The surface that the binder covers is made mostly of loops, with small contributions from strands and a helix. It belongs to a CarboxypepD_reg-like domain-containing protein from Dokdonia, and the sequence used may be one domain of that protein. The binder is an antibody Fv. All structures and binding effects described here are computed, and none is measured in the laboratory.

Target sequence: MSYGQIEIRGKVISEYTKEPIWTGYEIKPNIEKHPISYSSEDGSYLIEYLEPNKEYEIILLVYGYEKPLKYIVKTNNGITYKDFLIEPNCNWKTKAQNDWDTSKAQFLLFGSIAPIMNTKADDSFEKKYGIEYFDFGCQPPTFECIIMYNEKIAELMDEKYGKTWRDKARKDIIGL

Starting design: VH: EVQLLESGGDLIQPGGSLRLSCAASGVIIFFYAMSWVRQAPGKGLEWVSIILPQGKIHYADSVKGRFTISRDNSKNTLYLQMHSLRAEDTAVYYCARIDSGNSFDVWGKGTTVTVSS VL: DIVMTQSPSFLSASVGDRVTITCRASQGSSRSRAWYQQKPGKAPKLLIQAADEIQSGVPSRFSGSGSGTEFTLTISSLQPEDFATYYCQQSYGNFLTFGQGTKVEIK

Predicted structure:
């Protein structure tokens, strides 16, 4: 009986953005060669050296989620392909609409461990449109939430001003 | 309650290597930016390195190429691997958590590294 | 390079005095400004983040302010437990930078 080449492969994908999610993952029962690992930037993960036809619990550590996500996956006699579709844990479209209605709307940024200061043109943009550029530091919320927010504000801006504002906006707004 | 506990500080000769550990409790360090900050005897605070929640790493110029920050999430532990140690690396090394304001809101008690002949 | 200049380096004061410590940065933003207190043999303690946000459990006599490249820590009425070394901190780009410290001593 041979157990070589028994693997689980796949991607971790956001249900909202349809884009890959960077995540940590582990598997139980823990075979000695499977410490906690991280997916690639394209969301790909690989778990090797498994037994065939056996149920495993895959544990995902997704940034922005309070608790680990757990899944049961049964291996076959070769490579088992399993993608994980991760549902959002926030409703930031509603937050964006409320901020818009109360003149507190923002465009959300995430650059480095410190925000890059506005240029003079950026300051003028903020004044003209009543929008604040806001940069998270080292500890941003989930990218899905940021993208939901910025997409909603951009939609409202398009409705009110047409699309010409986009040429003048900062190029580092997440999800635009 | 969040607690950080550093260990692994020692007396070592120049050119030596040492690995510091920071065991965390009351927090899952995978979800936070975690950092090392050091303080030479009688001197001020000096930032050393940071690992962001998404895994991106930055180093102070003074330690680039010699120090490596890492973490083991199954043990909830942050590490600083130090190589090619010099006398000027002598310091108390603190493990610290970064909050949303880019500030160090939780600190360990520190572990002492002494580099001397 | 970010240069953080903290003044004064030493401050001699009496209980009840108003104390002001100033940091100047060559570049920075208000969101990245913090103040720490450190007593001998102890780890630093965060007092103020984001220039003016006082931390839970920090006495109301501590306040922070400032804009542009200059920011201050003020202790409105110095208490015996406030004799310590104070550090400012800022982040910019890929670096975190501390001031050199201000030691507050009893007169």
């Amino acid at each position: 009986m041979s157990y070589g080449q028994i693997e689980i492969r796949g991607k971790v994908i956001s249900e909202y953005t349809k884009e890959p999610i960077w995540t940590g993952y582990e598997i139980k029962p823990n075979i000695e060669k499977h410490p906690i690992s991280y997916s690639s930037e394209d969301g790909s993960y690989l778990i090797e050296y498994l037994e065939p036809n056996k149920e495993y619990e895959i544990i995902l550590l997704v940034y922005g989620y309070e608790k680990p996500l757990k899944y049961i996956v049964k291996t076959n006699n070769g490579i088992t392909y399993k993608d994980f579709l991760i549902e959002p844990n926030c409703n930031w479209k509603t937050k964006a609409q409320n901020d818009w209605d109360t003149s507190k709307a923002q465009f959300l940024l995430f650059g480095s461990i410190a925000p890059i200061m506005n240029t003079k043109a950026d300051d003028s943009f903020e004044k003209k449109y009543g929008i604040e550029y806001f940069d998270f530091g080292c500890q941003p919320p989930t990218f899905e939430c940021i993208i939901m927010y910025n997409e909603k504000i951009a939609e409202l801006m398009d409705e009110k001003y047409g699309k010409t504002w986009r040429d003048k906006a900062r190029k580092d707004i997440i999800g635009l | 309650e969040v607690q950080l506990l550093e260990s692994g500080g020692d007396l070592i000769q120049p050119g030596g290597s040492l690995r510091l550990s920071c065991a965390a409790s009351g927090v899952i360090i995978f979800f936070y930016a975690m950092s090392w900050v050091r303080q030479a005897p009688g001197k001020g605070l000096e930032w050393v390195s940071i690992i962001l929640p998404q895994g991106k790493i930055h180093y102070a110029d003074s330690v680039k190429g010699r120090f490596t920050i890492s973490r083991d999430n199954s043990k909830n532990t942050l590490y600083l691997q130090m190589h090619s140690l010099r006398a000027e690396d002598t310091a108390v090394y603190y493990c610290a958590r970064i909050d949303s304001g880019n500030s160090f809101d939780v600190w360990g008690k520190g572990t002492t590294v002494t580099v001397s002949s | 390079d970010i240069v953080m200049t903290q003044s004064p380096s030493f401050l001699s004061a009496s209980v009840g005095d108003r104390v002001t410590i100033t940091c100047r940065a060559s570049q920075g933003s208000s969101r990245s400004r913090a103040w720490y207190q450190q007593k001998p043999g102890k780890a630093p303690k965060l007092l103020i983040q984001a220039a003016d946000e006082i931390q839970s459990g920090v006495p109301s006599r501590f306040s922070g302010s400032g804009s542009g490249t200059e920011f201050t820590l003020t202790i409105s009425s110095l208490q015996p437990e406030d004799f310590a070394t104070y550090y400012c901190q800022q982040s910019y780009g890929n670096f975190l930078t501390f001031g050199q410290g201000t030691k507050v001593e009893i007169k």

Binder residues carry the prefix H: (heavy chain) or L: (light chain), and unprefixed residues are the target's. Numbering is sequential along each chain. Each mutant is made from the current lead and compared with it, beginning with the starting design.

H:Q54Y replaces a glutamine in CDR-H2 whose contacts are unknown, because the starting design cannot be placed reliably on the target. The likely effect of the substitution is that predicted binding gets stronger, and the mutant becomes the current lead. H:Tyr54 lies against Phe110, which suggests that an aromatic ring suits this nonpolar neighbor better than a flexible amide does.

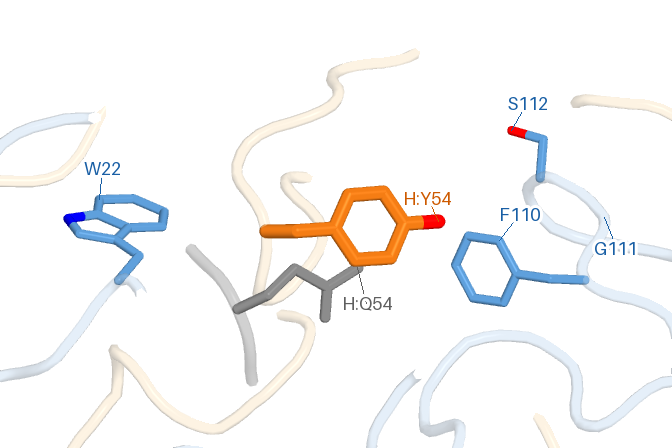
H:Q54Y beside Trp22, Phe110, Gly111 and Ser112, with the old side chain gray, the new one orange and the target's residues blue. Dashes in these pictures mark polar contacts in a single prediction; the description keeps to bonds found in a majority of the models.

H:I28R puts a charge in CDR-H1, where H:Ile28 rests on Leu61. In terms of predicted binding, it leaves the binder on par with the current lead, so it is not kept. The arginine only grazes Ile36 and Tyr38, while L:Arg31 picks up Phe134. That gain may offset the lost hydrophobic contact.

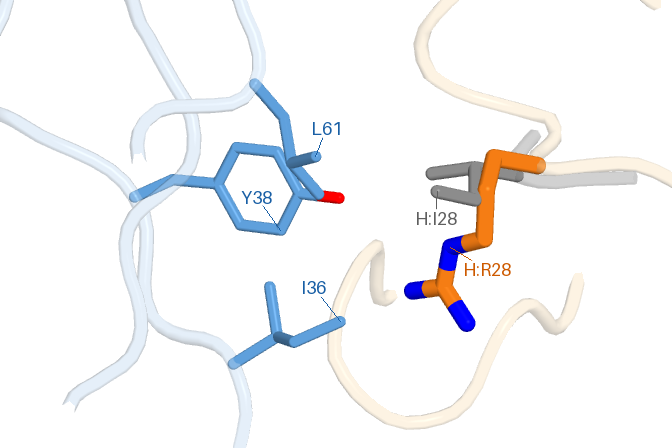
H:I28R with Ile36, Tyr38 and Leu61.

The H:Y32L mutant removes a CDR-H1 ring that makes only slight contact with Gln139. Toward the target, it is modelled as neither stronger nor weaker, and the current lead stands. Leucine is just as marginal a partner for Gln139, and L:Arg31 again meets Phe134. The side chain at H:32 appears to contribute little.

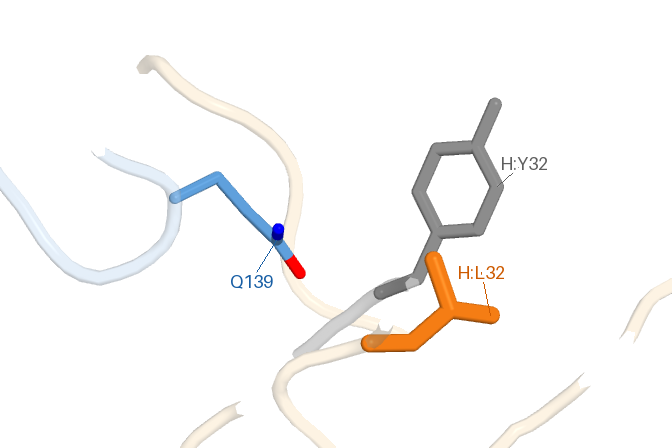
H:Y32L next to Gln139.

L:G93E adds a side chain to CDR-L3, where the glycine shares a backbone hydrogen bond with Ala114. This mutant is expected to bind far more avidly than the current lead, and it takes over that role. L:Glu93 pairs its backbone with those of Ile113 and Ala114, leans on Ile116 and hydrogen-bonds to the Met117 backbone. Glutamate plausibly has the length to cover a nonpolar residue while reaching a main-chain amide. The heavy chain also resettles, gaining contacts with Gly111 through H:Leu52 and H:His58 and with Tyr38 through H:Asn76, while losing some made by H:Phe30, H:Ala33 and H:Asn102.

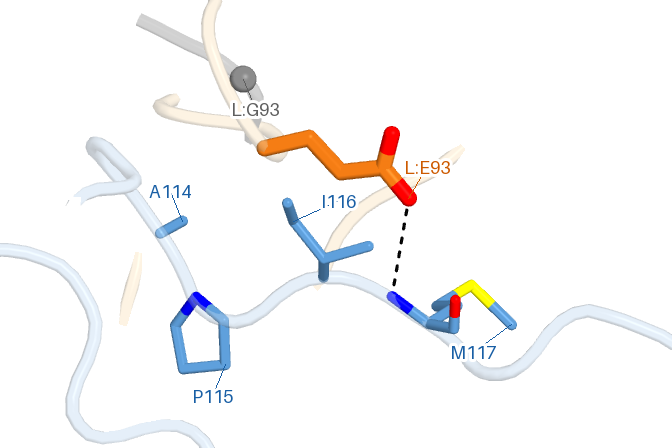
L:G93E alongside Ala114, Pro115, Ile116 and Met117.

H:P53V + H:N102L + L:S91A + L:L96I spans CDR-H2, CDR-H3 and CDR-L3. H:Pro53 sits on Tyr63, H:Asn102 hydrogen-bonds to the Ile113 backbone, L:Ser91 brushes Ile113 and Ala114, and L:Leu96 lies against Ile113. Introduced into the current lead, the set produces a computed gain in binding, and all four substitutions are carried forward. H:Leu102 now packs against Ala114, while the other three keep their partners. H:Phe30 regains Tyr38, and L:Asn94 meets Ser112. A more hydrophobic surface around Ile113 and Ala114 may help, although no single substitution can be credited.

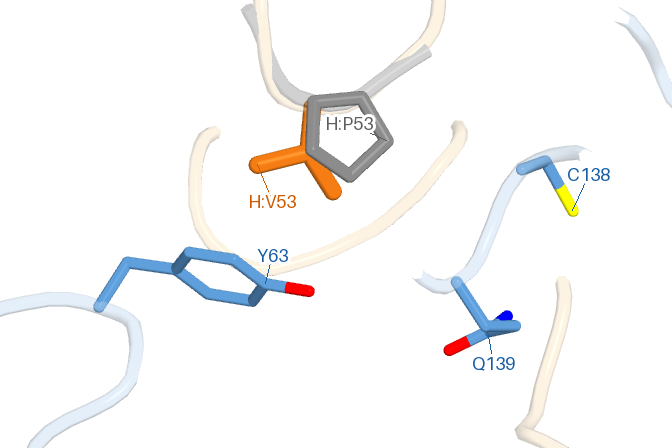
H:P53V near Tyr63, Cys138 and Gln139.

H:V27I + H:F31Y + H:L52M + L:A91Y alters both close and loose contacts. H:Phe31 covers Leu61, Val62 and Tyr63, and H:Leu52 fits against Gly111, Ser112 and Cys138, whereas H:Val27 only skims Tyr38, and L:Ala91 skims Ile113 and Ala114. Next to the current lead, the mutant is predicted to bind far worse and is dropped. H:Tyr31 adds hydrogen bonds, L:Tyr91 presses on Ile113 and Ala114, and H:Ile27 has no lasting partner. H:Met52 trades Gly111 for Ile113, and H:Lys56 and H:His58 also lose their hold on Gly111. The added bulk may displace that target loop at a cost the new bonds cannot repay.

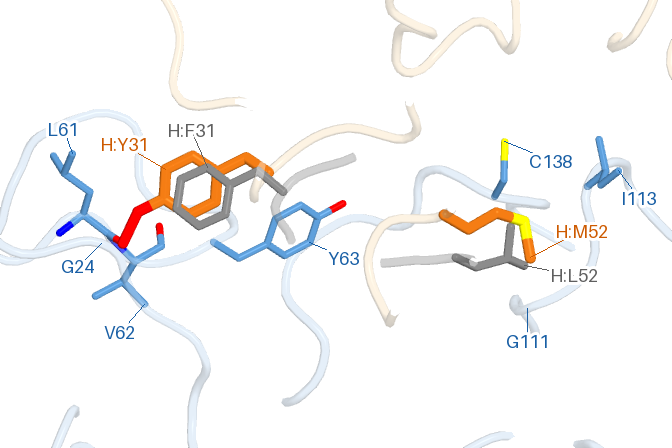
H:F31Y and H:L52M with Leu61, Val62, Tyr63, Gly111, Ile113 and Cys138.

H:F30L + H:Y54L + L:A91S + L:F95H includes two exchanges of a ring for leucine. H:Phe30 contacts Trp22, Thr23 and Tyr38. H:Tyr54 by now lies among Tyr63, Phe110, Pro140 and Phe143 and hydrogen-bonds to the backbones of Pro141 and Phe143. Both light-chain residues graze Ile113. The likely effect is that modelled binding gets much weaker, so the current lead stays. H:Leu30 reaches only Gly24, and H:Leu54 shifts toward Trp22 and Thr23, giving up Tyr63, Phe143 and the hydrogen bonds. Light-chain contacts are unchanged, which points tentatively to the missing heavy-chain rings.

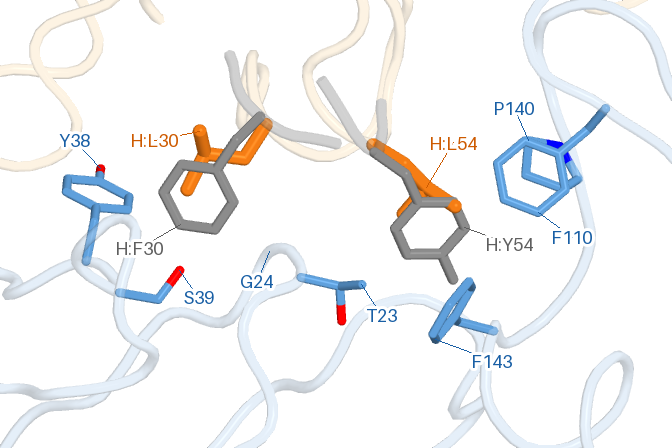
H:Y54L and H:F30L among Thr23, Gly24, Tyr38, Phe110, Pro140 and Phe143.

H:L52P changes only the leucine facing Gly111, Ser112 and Cys138. In terms of computed binding, it makes the binder greatly inferior to the current lead and is not retained. Proline keeps just a faint contact with Cys138. H:Lys56 and H:His58 release Gly111, and H:Leu102 leaves Ala114. The short, rigid residue probably leaves the target loop unsupported, despite new contacts with Cys138 and Gln139 elsewhere.

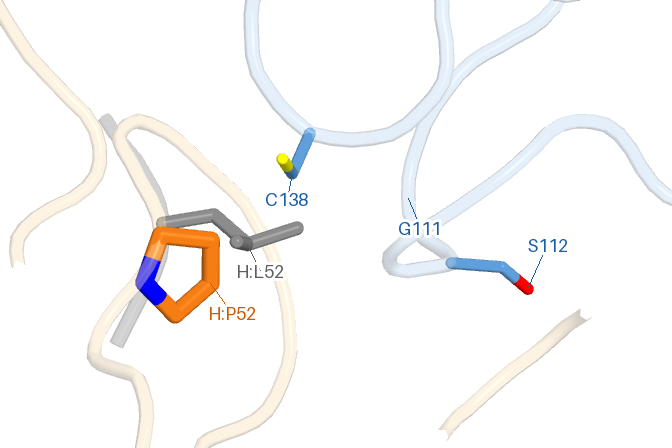
H:L52P facing Gly111, Ser112 and Cys138.

The H:L52F mutant puts a larger residue in place of the same leucine. Toward the target, it is predicted to be the weaker binder, and leucine stays. Phenylalanine keeps the old partners and adds Ile113 and Gly137, while H:Leu102 moves from Ala114 to Ile113. The contacts alone do not explain the loss, though the ring may crowd a space that leucine already fills.

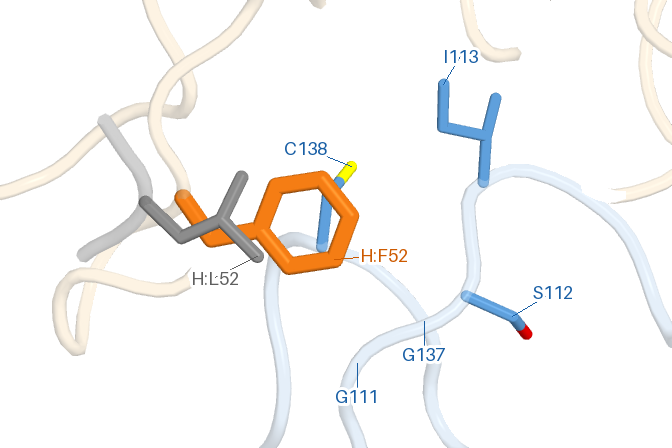
H:L52F with Gly111, Ser112, Ile113, Gly137 and Cys138.

H:L52Y + H:Y54S + L:Y92F + L:E93I replaces that leucine, the tyrosine beside Phe110, the glutamate bonded to Met117, and L:Tyr92, which lightly touches Ala114 and Met117. The mutant is expected to bind far less avidly than the current lead and is set aside. H:Tyr52 hydrogen-bonds to the backbone from Gly111 to Ile113, and L:Phe92 pairs backbones with Ala114. However, H:Ser54 retains only Phe143, and L:Ile93 loses the bonds to Ala114 and Met117. The emptied aromatic site and the bulk at H:52 may both contribute.

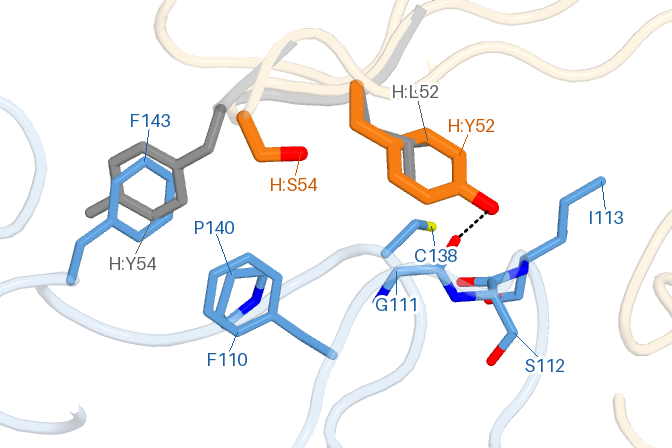
H:Y54S and H:L52Y near Phe110 to Ile113, Cys138, Pro140 and Phe143.

H:I28V + H:F30Y + H:F31S + H:I50L falls mainly in CDR-H1. H:Ile28 lies on Ile36, Tyr38 and Leu61, H:Phe30 on Trp22, Thr23 and Tyr38, H:Phe31 on Leu61 to Tyr63, and H:Ile50 on Ile113. Introduced into the current lead, the set produces a large predicted loss in binding and is discarded. H:Leu50 keeps Ile113, but H:Val28 holds only Tyr38, H:Tyr30 scarcely reaches it, and H:Ser31 has no stable contact. CDR-H1 seems to lose most of its hydrophobic footing.

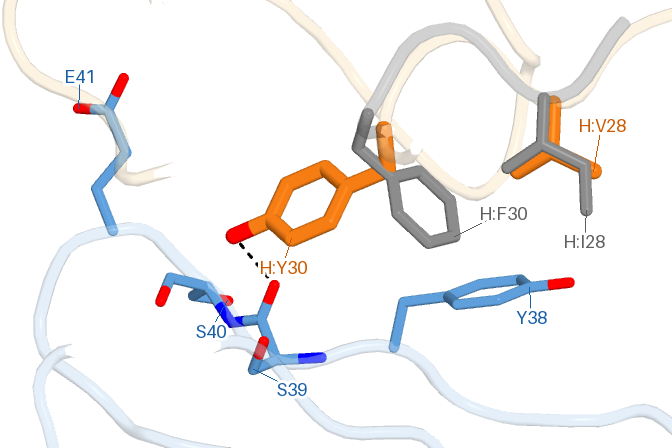
H:F30Y and H:I28V by Tyr38, Ser39, Ser40 and Glu41, with the old binder laid onto the new pose.

H:I28A + H:F31Q + H:I98V + L:E93D revisits the two residues on Leu61 and the glutamate at Met117, and trims H:Ile98, which brushes Cys138 and Gln139. Next to the current lead, the mutant is computed to bind worse and is not adopted. H:Ala28 retains only Tyr38, H:Gln31 only Tyr63, and H:Val98 a slight contact with Gln139. L:Asp93 preserves the backbone pairing and the Ile116 contact but appears too short to reach Met117. Either the thinner packing or the missing bond could be responsible.

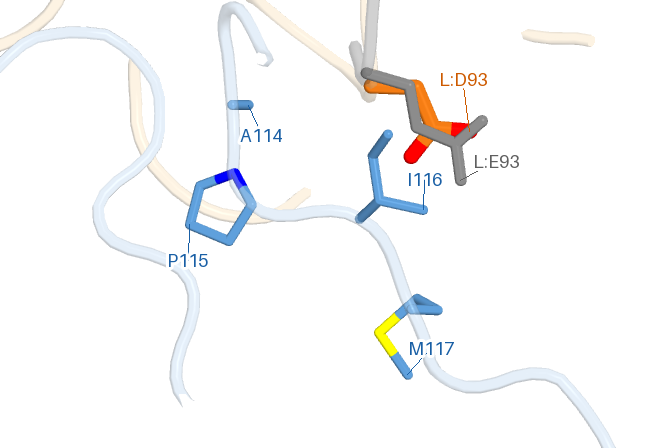
L:E93D beside Ala114, Pro115, Ile116 and Met117.

H:Y54R + H:D99A + L:A91R + L:Y92N replaces the ring beside Phe110, a CDR-H3 aspartate whose backbone bonds to Gln139, and two CDR-L3 residues that skim Ala114. The likely effect is that predicted binding gets much weaker, leaving the current lead in place. H:Arg54 keeps only Phe110 and Phe143, H:Ala99 loses the bond, and L:Asn92 remains peripheral. L:Arg91 engages Ile113, but contacts with Gly111 and Ala114 disappear elsewhere. Long, charged side chains are probably costly to bury on this largely nonpolar surface.

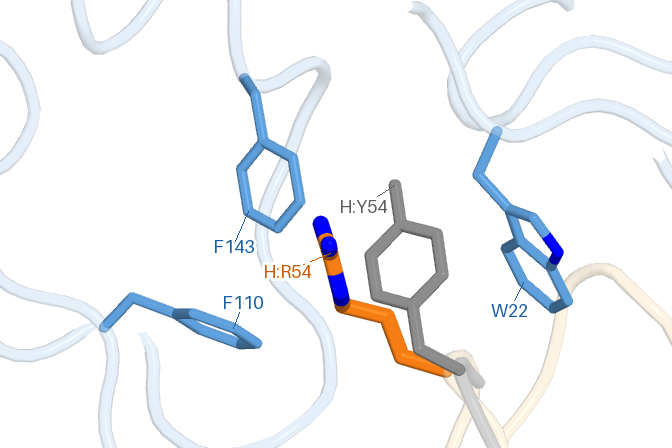
H:Y54R near Trp22, Phe110 and Phe143, with the old binder laid onto the new pose.

H:V53W enlarges the CDR-H2 residue that rests on Tyr63. In terms of modelled binding, it makes the binder far inferior to the current lead, so valine is kept. Tryptophan extends to Pro140 and Phe143, both partners of H:Tyr54. That tyrosine loses Tyr63 and its bond to Phe143, bonding to Gly111 instead, while H:Leu52 leaves Gly111. The adjacent rings appear to compete for one site.

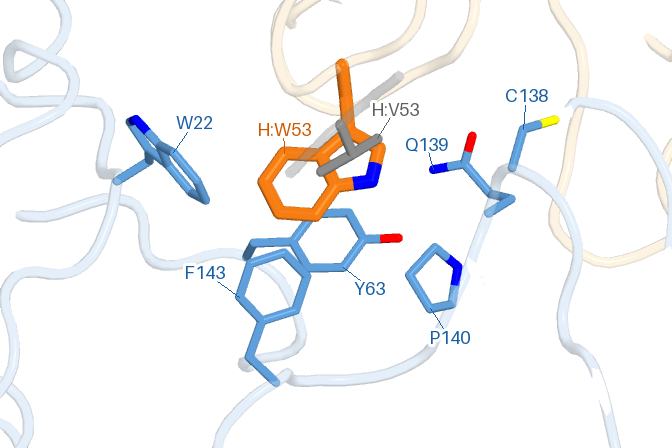
H:V53W among Trp22, Tyr63, Pro140 and Phe143.

The H:F31W + L:A91S + L:E93S + L:I96R mutant changes the ring over Leu61 to Tyr63 and three CDR-L3 residues along Ile113 to Met117, including L:Ile96, which sits directly on Ile113. Toward the target, it is predicted to be a much weaker binder and is not pursued. It cannot be positioned with confidence, so its contacts offer no explanation. A charge beside Ile113 and the loss of the glutamate are possible causes.

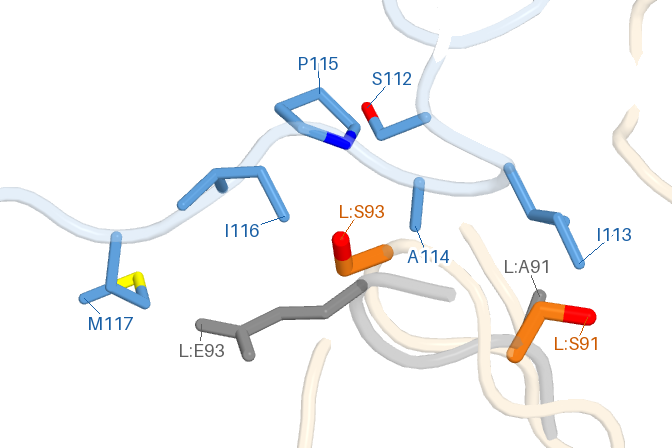
L:E93S and L:A91S along Ser112 to Met117, with the mutant laid onto the earlier design's pose.

H:Y54F removes the hydroxyl from the tyrosine that hydrogen-bonds to the Pro141 and Phe143 backbones. The mutant is expected to bind about as well as the current lead, which is retained. Phenylalanine forfeits those bonds but still nestles among Tyr63, Phe110, Pro140 and Phe143. The ring therefore seems to supply most of this position's value.

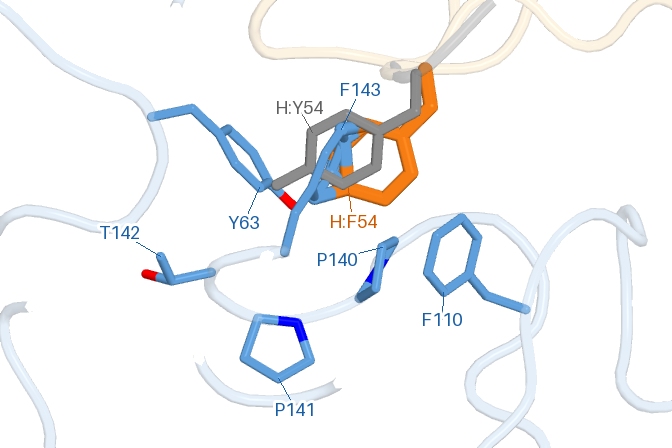
H:Y54F with Tyr63, Phe110 and Pro140 to Phe143.

The best design overall is H:P53V + H:Q54Y + H:N102L + L:S91A + L:G93E + L:L96I. It is predicted to bind far better than the starting design, and its interface is modelled with confidence.

Final design: VH: EVQLLESGGDLIQPGGSLRLSCAASGVIIFFYAMSWVRQAPGKGLEWVSIILVYGKIHYADSVKGRFTISRDNSKNTLYLQMHSLRAEDTAVYYCARIDSGLSFDVWGKGTTVTVSS VL: DIVMTQSPSFLSASVGDRVTITCRASQGSSRSRAWYQQKPGKAPKLLIQAADEIQSGVPSRFSGSGSGTEFTLTISSLQPEDFATYYCQQAYENFITFGQGTKVEIK

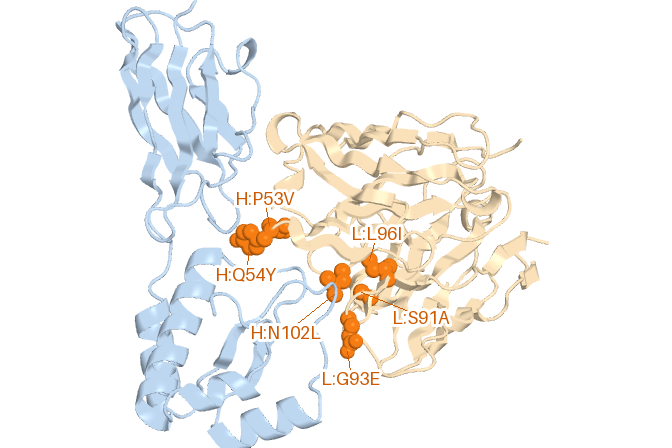
The final complex, with the target pale blue, the binder pale orange and the side chains that differ from the start as orange spheres.

Against this target, the predictions favor an aromatic ring at H:54, either tyrosine or phenylalanine, in the site lined by Tyr63, Phe110, Pro140 and Phe143. They also favor glutamate at L:93, running along Ile113 to Met117. Single substitutions support both choices, as well as moderately sized aliphatic residues next to the ring: leucine at H:52 and valine at H:53.

Evidence from combined substitutions is less specific, but it favors H:Phe30 and H:Phe31 over the patch around Trp22, Tyr38 and Leu61 to Tyr63. It also favors a nonpolar setting for Ile113 and Ala114, provided by H:Ile50, H:Leu102 and L:Ile96 together with the unvaried H:Trp47, with a small residue at L:91. H:28 tolerates arginine and H:32 tolerates leucine, at least in an early lead.

The predictions disfavor proline or an aromatic ring at H:52 and tryptophan at H:53. Less certainly, they disfavor nonaromatic residues at H:31 or H:54 and arginine beside Ile113. Added contacts do not ensure better predicted binding, particularly when they come at the expense of the CDR-H2 hold on Gly111.